# Designing a minibinder against RPABC3

The target is RPABC3 from Nosematidae, a subunit shared by DNA-directed RNA polymerases I, II and III.

Target sequence: MILLNKKMVVSDIDKEGKLYSNVSRAYLKADDSTEIVLDYHSILLRISKDDVLYLQLFEGEEKVECEYQMNGMVYKIEDLDGRVEVWISFGGLLMIQKIAKDQIVGLNDRSRVSLAISKV

Starting binder, 68 residues: NEEIEEALASFPPDVRAAVREFIASPSDRPRIQAYPFEDDDGNVAQLFVRVAGGEAILDVVVLEEEEQ

This is the structural model for those sequences.
Amino acid sequence: MILLNKKMVVSDIDKEGKLYSNVSRAYLKADDSTEIVLDYHSILLRISKDDVLYLQLFEGEEKVECEYQMNGMVYKIEDLDGRVEVWISFGGLLMIQKIAKDQIVGLNDRSRVSLAISKV
Amino acid sequence: NEEIEEALASFPPDVRAAVREFIASPSDRPRIQAYPFEDDDGNVAQLFVRVAGGEAILDVVVLEEEEQ
Repeated sequence: MILLNKKMVVSDIDKEGKLYSNVSRAYLKADDSTEIVLDYHSILLRISKDDVLYLQLFEGEEKVECEYQMNGMVYKIEDLDGRVEVWISFGGLLMIQKIAKDQIVGLNDRSRVSLAISKV
Repeated sequence: NEEIEEALASFPPDVRAAVREFIASPSDRPRIQAYPFEDDDGNVAQLFVRVAGGEAILDVVVLEEEEQ
């Protein structure tokens, strides 16, 4: 089941410093006010501020055509006044998704998910 | 090839099988896939595999276990 299917712009990378030498933190924004904070393997995947990324988040571990894919699990969902923060761990690499509540369908705490990324 | 199989020997069987299938899949574009596993010390880890131009690169990210 597809949970997110969106083009997003990289607004910042590592603006609060780095956690690990091979991991960077990207800050992504979409035109519908969706925001994502994402940890990723920065040596293997090279992205820069202002890049446009195509992100697919889906339930399960299906292999899809993409440049970069990680499997993880939802471990926290917080409801904040019509918005939702979804916290996902990909083996310890963090993703935080801030999204309108009506765009969340079928996503539960402990759901297994996959994130696929391609550069546009 | 033998170098990839030697590198995979230290990983769980399901990770090894998945990586072999990923490497064997045809593609003319670079692809990166991550495989979560638990290392021998109980740490959460991910094996990243990048396939490009008939070659594969493996790299492990080990992160501290999250407090519950």

The site spans the target's strand residues Val23, His41, Cys66 to Asn71, Phe90 and Leu93, with loop residues including Tyr20, Asn22, Leu44, Leu45, Lys63, Gly91 and Gly92. The binder's first strand pairs with target Glu67 and Gln69 through backbone hydrogen bonds.

All structures and binding outcomes here are computed, not measured. Every substitution is in the binder, and each mutant is built from and compared with the reference, the best design so far.

## 1. Leu63His

What happens when loop residue Leu63 becomes histidine?

Prediction: Computed binding holds level, and the reference stays. Leucine rests against target Tyr20, Gly92 and Leu93. The more polar histidine yields no reliable structure, so its contacts are unknown.

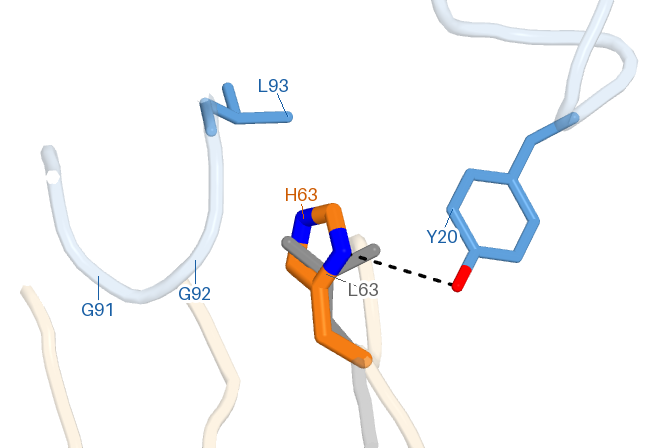
Leu63His near target Tyr20, Gly92 and Leu93, with the old side chain gray, the new one orange and target residues blue. Only one of the repeated predictions is pictured each time, with dashes for its possible hydrogen bonds; some don't hold up in repeat predictions, and the text doesn't count them.

## 2. Glu66Asp

Does shortening this acidic loop residue matter?

Prediction: The mutant scores about the same and is not kept. Glu66 has no consistent target contact to lose, although the model cannot place the mutant with confidence.

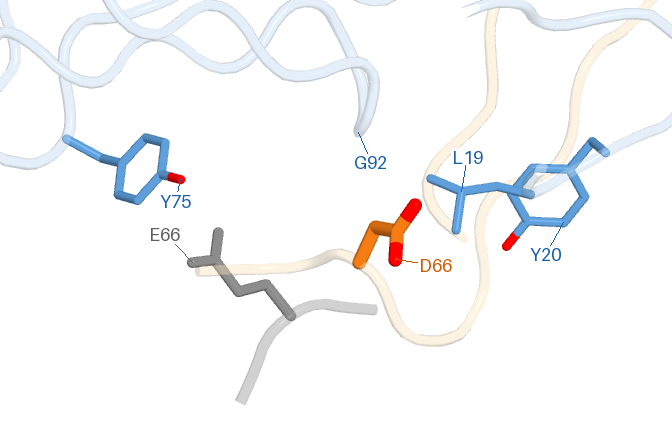
Glu66Asp, overlaid on the earlier pose, near target Leu19 and Tyr20.

## 3. Phe48Met

How does methionine fare in place of the second strand's phenylalanine?

Prediction: It is predicted to bind more weakly and is dropped. Phe48 nestles among target His41, Leu44, Tyr68, Met70 and Leu93. The mutant's placement is uncertain, but a flexible chain probably fills this largely hydrophobic patch less well than a ring.

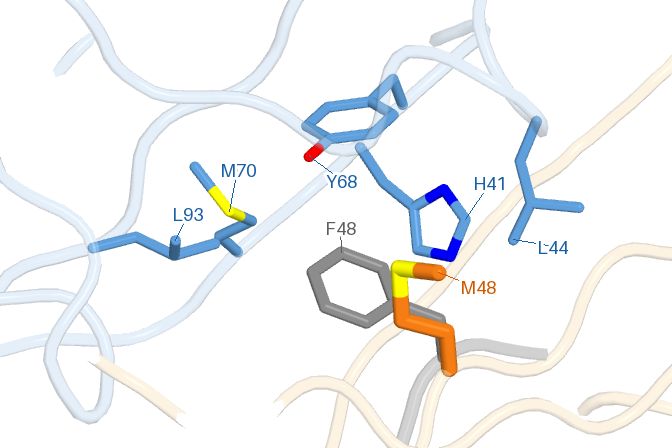
Phe48Met, overlaid on the earlier pose, with target His41, Leu44, Tyr68, Met70 and Leu93.

## 4. Asp59Ile

What follows from Asp59Ile, in the third strand?

Prediction: Computed binding goes down, so aspartate stays. It hydrogen-bonds to target Asn22 and His41. Isoleucine's side chain cannot, which is a likely cause, though no dependable structure confirms it.

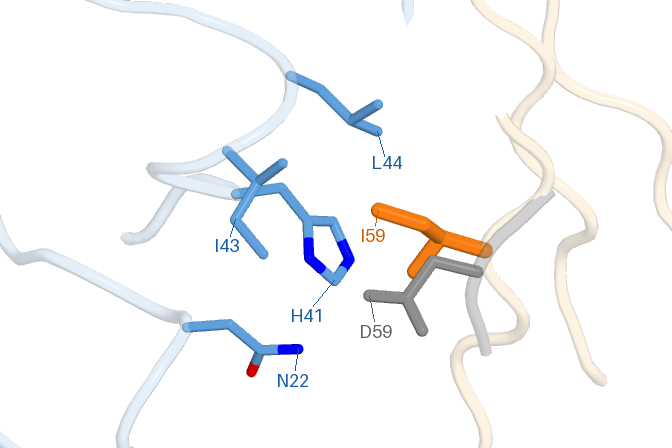
Asp59Ile near target Asn22 and His41.

## 5. Gln46Asn/Glu64Pro

What do a shorter strand amide and a loop proline do together?

Prediction: The pair comes out ahead in the prediction and becomes the reference. Gln46 hydrogen-bonds to the backbone of target Phe90, whereas Asn46 bonds to that of Gly91 too. Glu64 only grazes target Tyr20, while Pro64 settles against it and may stiffen the loop. Either substitution could be responsible.

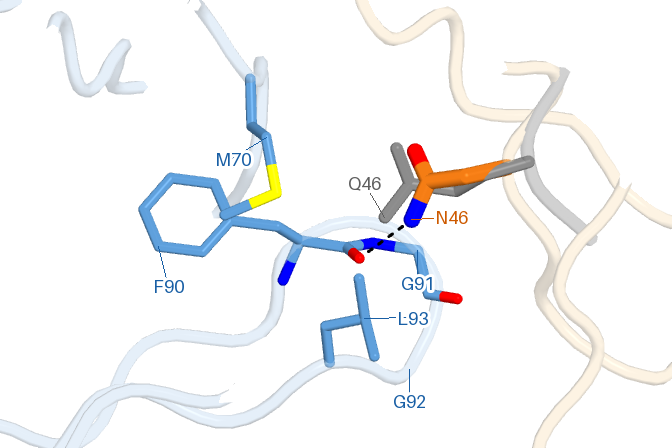
Gln46Asn beside target Phe90 and Gly91.

## 6. Leu63Val

How does valine compare with leucine in this loop?

Prediction: This mutant is predicted to bind more tightly and is carried forward. Valine keeps the contact with target Gly92 but gives up Tyr20 and Leu93. Lost contacts do not explain a gain; perhaps a compact side chain lets the loop sit more comfortably.

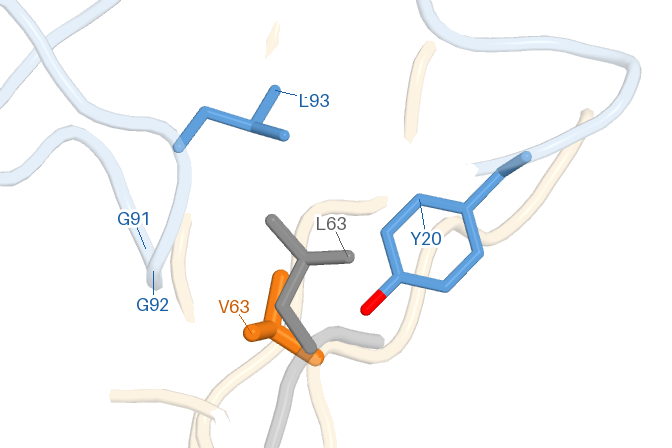
Leu63Val with target Tyr20, Gly92 and Leu93.

## 7. Glu67Met

What if the binder's loop residue Glu67 becomes methionine?

Prediction: Neither design leads in the prediction, and glutamate stays. A hydrogen bond to target Tyr20 gives way to nonpolar contact with it. Tyrosine offers both a hydroxyl and a ring, so the trade may be even.

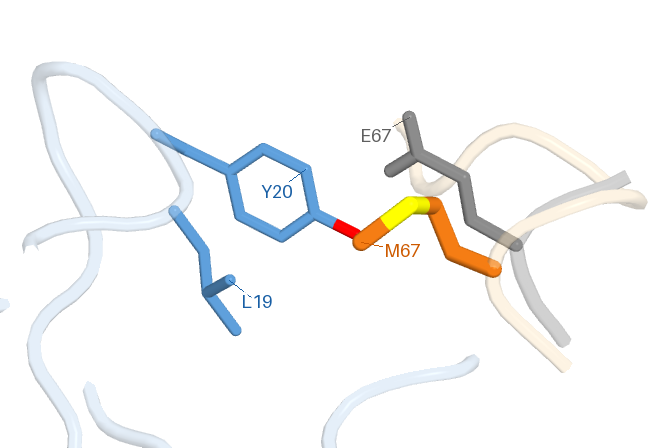
Glu67Met near target Leu19 and Tyr20.

## 8. Ala45Lys

What does a lysine do here in the second strand?

Prediction: It scores below the reference and is set aside. Both side chains merely brush target Gly91. Elsewhere, binder Asn46 and Val61 gain contact with target Gly91 and His41 respectively, while binder Pro36 loses target Asn71. These shifts offer no clear explanation.

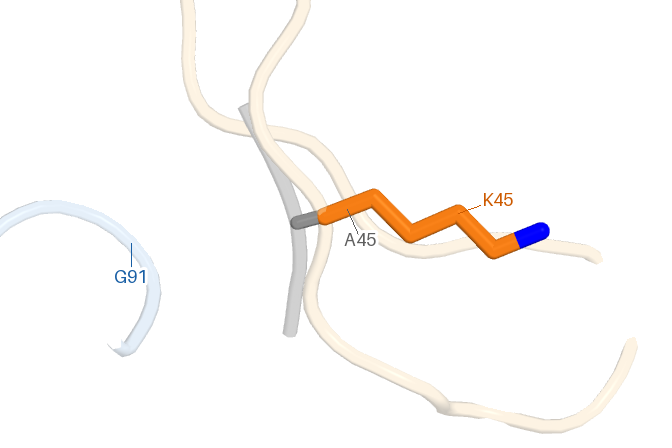
Ala45Lys beside target Gly91.

## 9. Asn46Arg/Val63Met

What happens when both side chains grow longer?

Prediction: The mutant is far less likely to bind, by the model, and is discarded. In the reference, Asn46 bonds to the backbone of target Phe90 and Gly91, and Val63 meets target Gly92. Crowding at this loop is plausible, but the mutant's structure is unreliable and neither substitution is isolated.

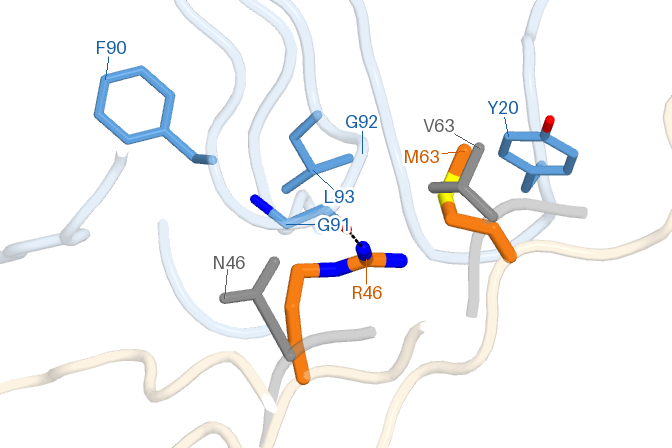
Asn46Arg/Val63Met around target Phe90, Gly91 and Gly92.

## 10. Val63Gln

How does glutamine fare at this loop position?

Prediction: It comes out behind in the prediction, so valine remains. Glutamine reaches target Tyr20 and Leu93 as well as Gly92, and binder Asn46 gains contact with target Gly91. As with leucine, the longer reach brings no advantage, suggesting that compactness matters more here.

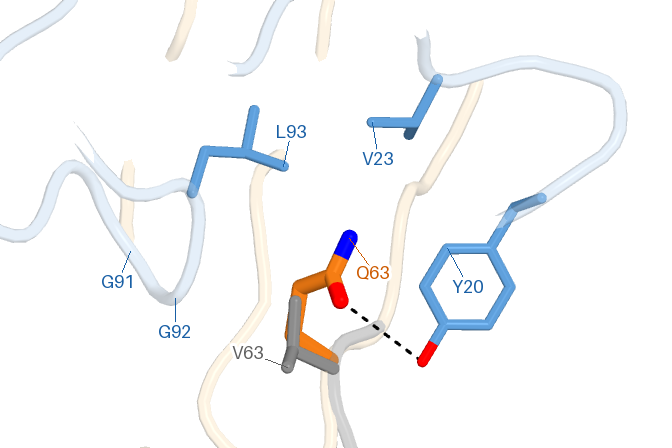
Val63Gln with target Tyr20, Gly92 and Leu93.

## 11. Ala34Leu/Asp59Asn

What comes of enlarging one strand residue and neutralizing another?

Prediction: Computed binding goes down sharply, and neither substitution is kept. Ala34 pairs with the backbone of target Gln69 and lies against Met70, while Asp59 bonds to target Asn22 and His41. Leucine might crowd the strand pairing, or asparagine might weaken the polar contacts. The mutant's position is too uncertain to tell.

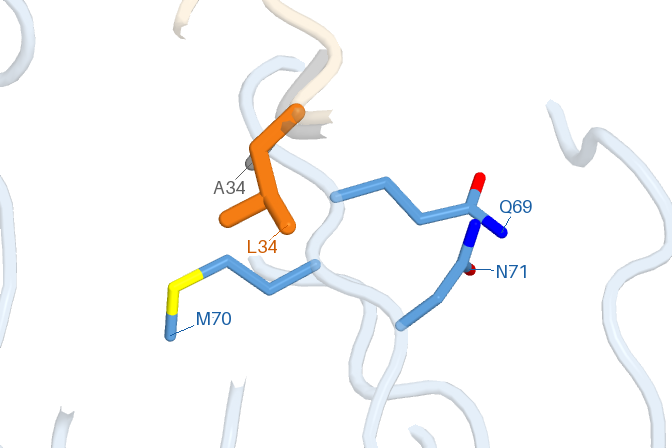
Ala34Leu, overlaid on the earlier pose, near target Gln69 and Met70.

## 12. Ala34Lys/Phe48Leu

What about lysine in the first strand with leucine in the second?

Prediction: This mutant scores far below the reference, which stands. No trustworthy structure emerges. Lysine adds bulk and charge beside target Met70, and leucine removes the ring from the patch around target Tyr68. Losing that ring would fit the Phe48Met result, but either change may contribute.

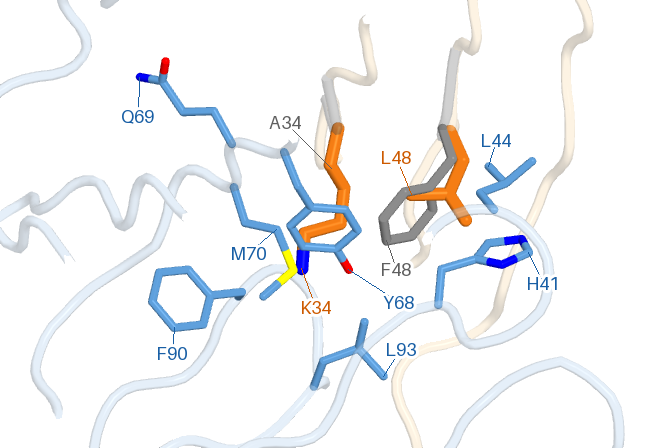
Ala34Lys/Phe48Leu, overlaid on the earlier pose, with target Tyr68, Gln69, Met70 and Leu93.

## 13. Phe11Val/Arg50Lys

How do a smaller loop residue and a different strand base combine?

Prediction: Computed binding goes up, making this the new reference. Position 11 has no lasting target contact in either form. Lys50 keeps arginine's contact with target Leu44 and adds a hydrogen bond to its backbone. That bond may help, though an indirect effect of Val11 cannot be excluded.

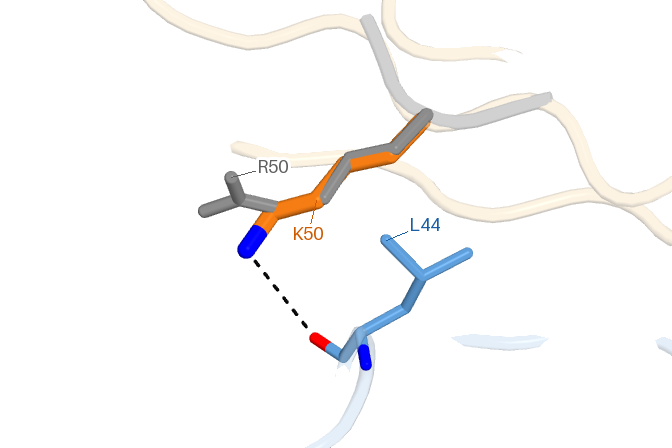
Arg50Lys beside target Leu44.

## 14. Phe22Ser/Lys50Glu

What follows from serine in the second helix and a charge reversal at position 50?

Prediction: The mutant is predicted to bind more weakly and is not adopted. Phe22 leans on target Lys63, which serine hardly reaches. Glu50 still touches target Leu44 but loses the backbone bond. Binder Pro30 gains contact with target Lys63, but like charges also approach: binder Asp28 nears target Glu65, and binder Arg29 nears target Lys63. Both the losses and the repulsion could matter.

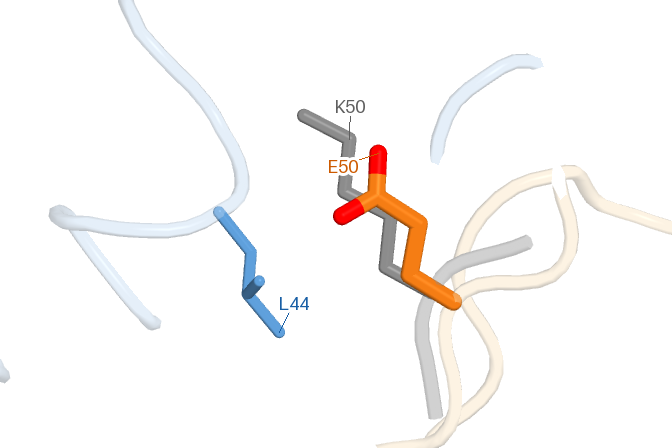
Lys50Glu beside target Leu44.

## 15. Val44Pro

What does proline do in place of the binder's second-strand Val44?

Prediction: It scores above the reference and replaces it. The contact moves from target Gly91 to Gly92. Binder Ala45 gains a backbone hydrogen bond with target Gly91, and binder Glu67 comes to rest against target Tyr20. Proline's constrained backbone may position its neighbor for that bond.

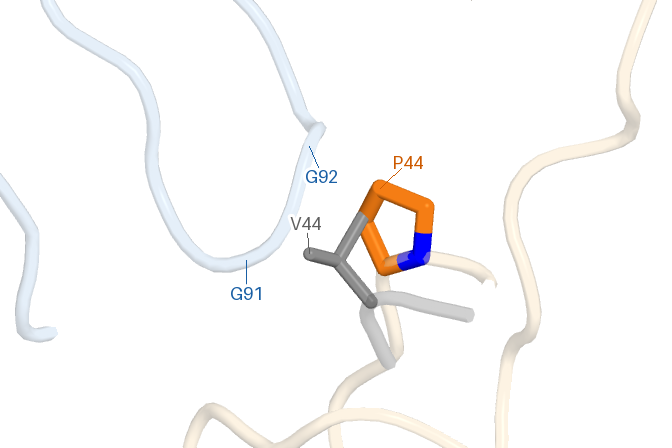
Val44Pro with target Gly91 and Gly92.

## 16. Ser25Arg

Does arginine at this loop position make a difference?

Prediction: Computed binding is essentially unchanged, and serine stays. Ser25 has no regular target contact. Arginine just skims target Lys63, while binder Phe22 loses its contact there, apparently at little cost.

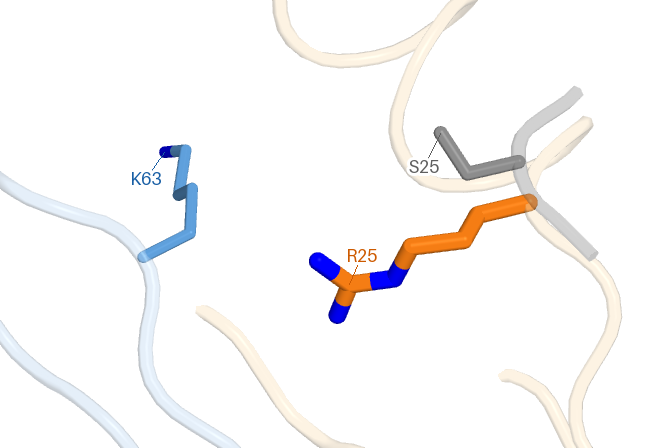
Ser25Arg near target Lys63.

## 17. Pro13Glu/Ile57Val

What happens with glutamate in the second helix and valine in the third strand?

Prediction: The mutant ties with the reference in the model and is not retained. Position 13 makes no stable target contact either way, and Val57 gives up only isoleucine's marginal touch with target Leu44.

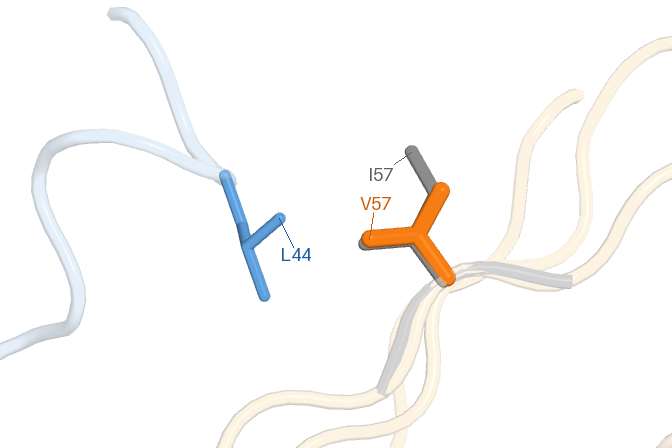
Ile57Val near target Leu44.

## What this target wants from a binder

The best design is mutant 15, which carries Phe11Val/Val44Pro/Gln46Asn/Arg50Lys/Leu63Val/Glu64Pro. It is predicted to bind far more tightly than the start, and its interface is modelled with confidence.

Final sequence: NEEIEEALASVPPDVRAAVREFIASPSDRPRIQAYPFEDDDGNPANLFVKVAGGEAILDVVVVPEEEQ

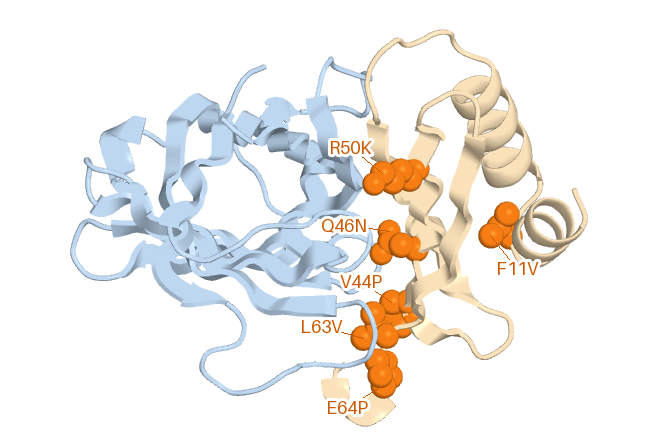
The final complex, with the target pale blue, the binder pale orange and side chains that differ from the start as orange spheres.

The predictions favor keeping binder Ile32, Gln33 and Ala34 along the target's strand at Glu67 to Gln69, with Ile32 covering target Leu44, Leu45 and Tyr68. They favor an aromatic ring at binder position 48 for the hydrophobic patch, and aspartate at 59 for target Asn22 and His41.

Around target Phe90 to Gly92, they favor compact binder residues: Pro44, Ala45 and Val63. Binder Asn46 bonding to that backbone, Pro64 against target Tyr20 and Lys50 beside target Leu44 also belong to the favored design, though each arrives with another substitution.

The predictions argue against methionine at binder position 48, isoleucine at 59, lysine at 45 and longer side chains at 63. Bulk at 34 or 46 and an acid at 50 are also suspect, but only on evidence from double mutants. The substitutions tried at 13, 25, 57, 66 and 67 make little computed difference.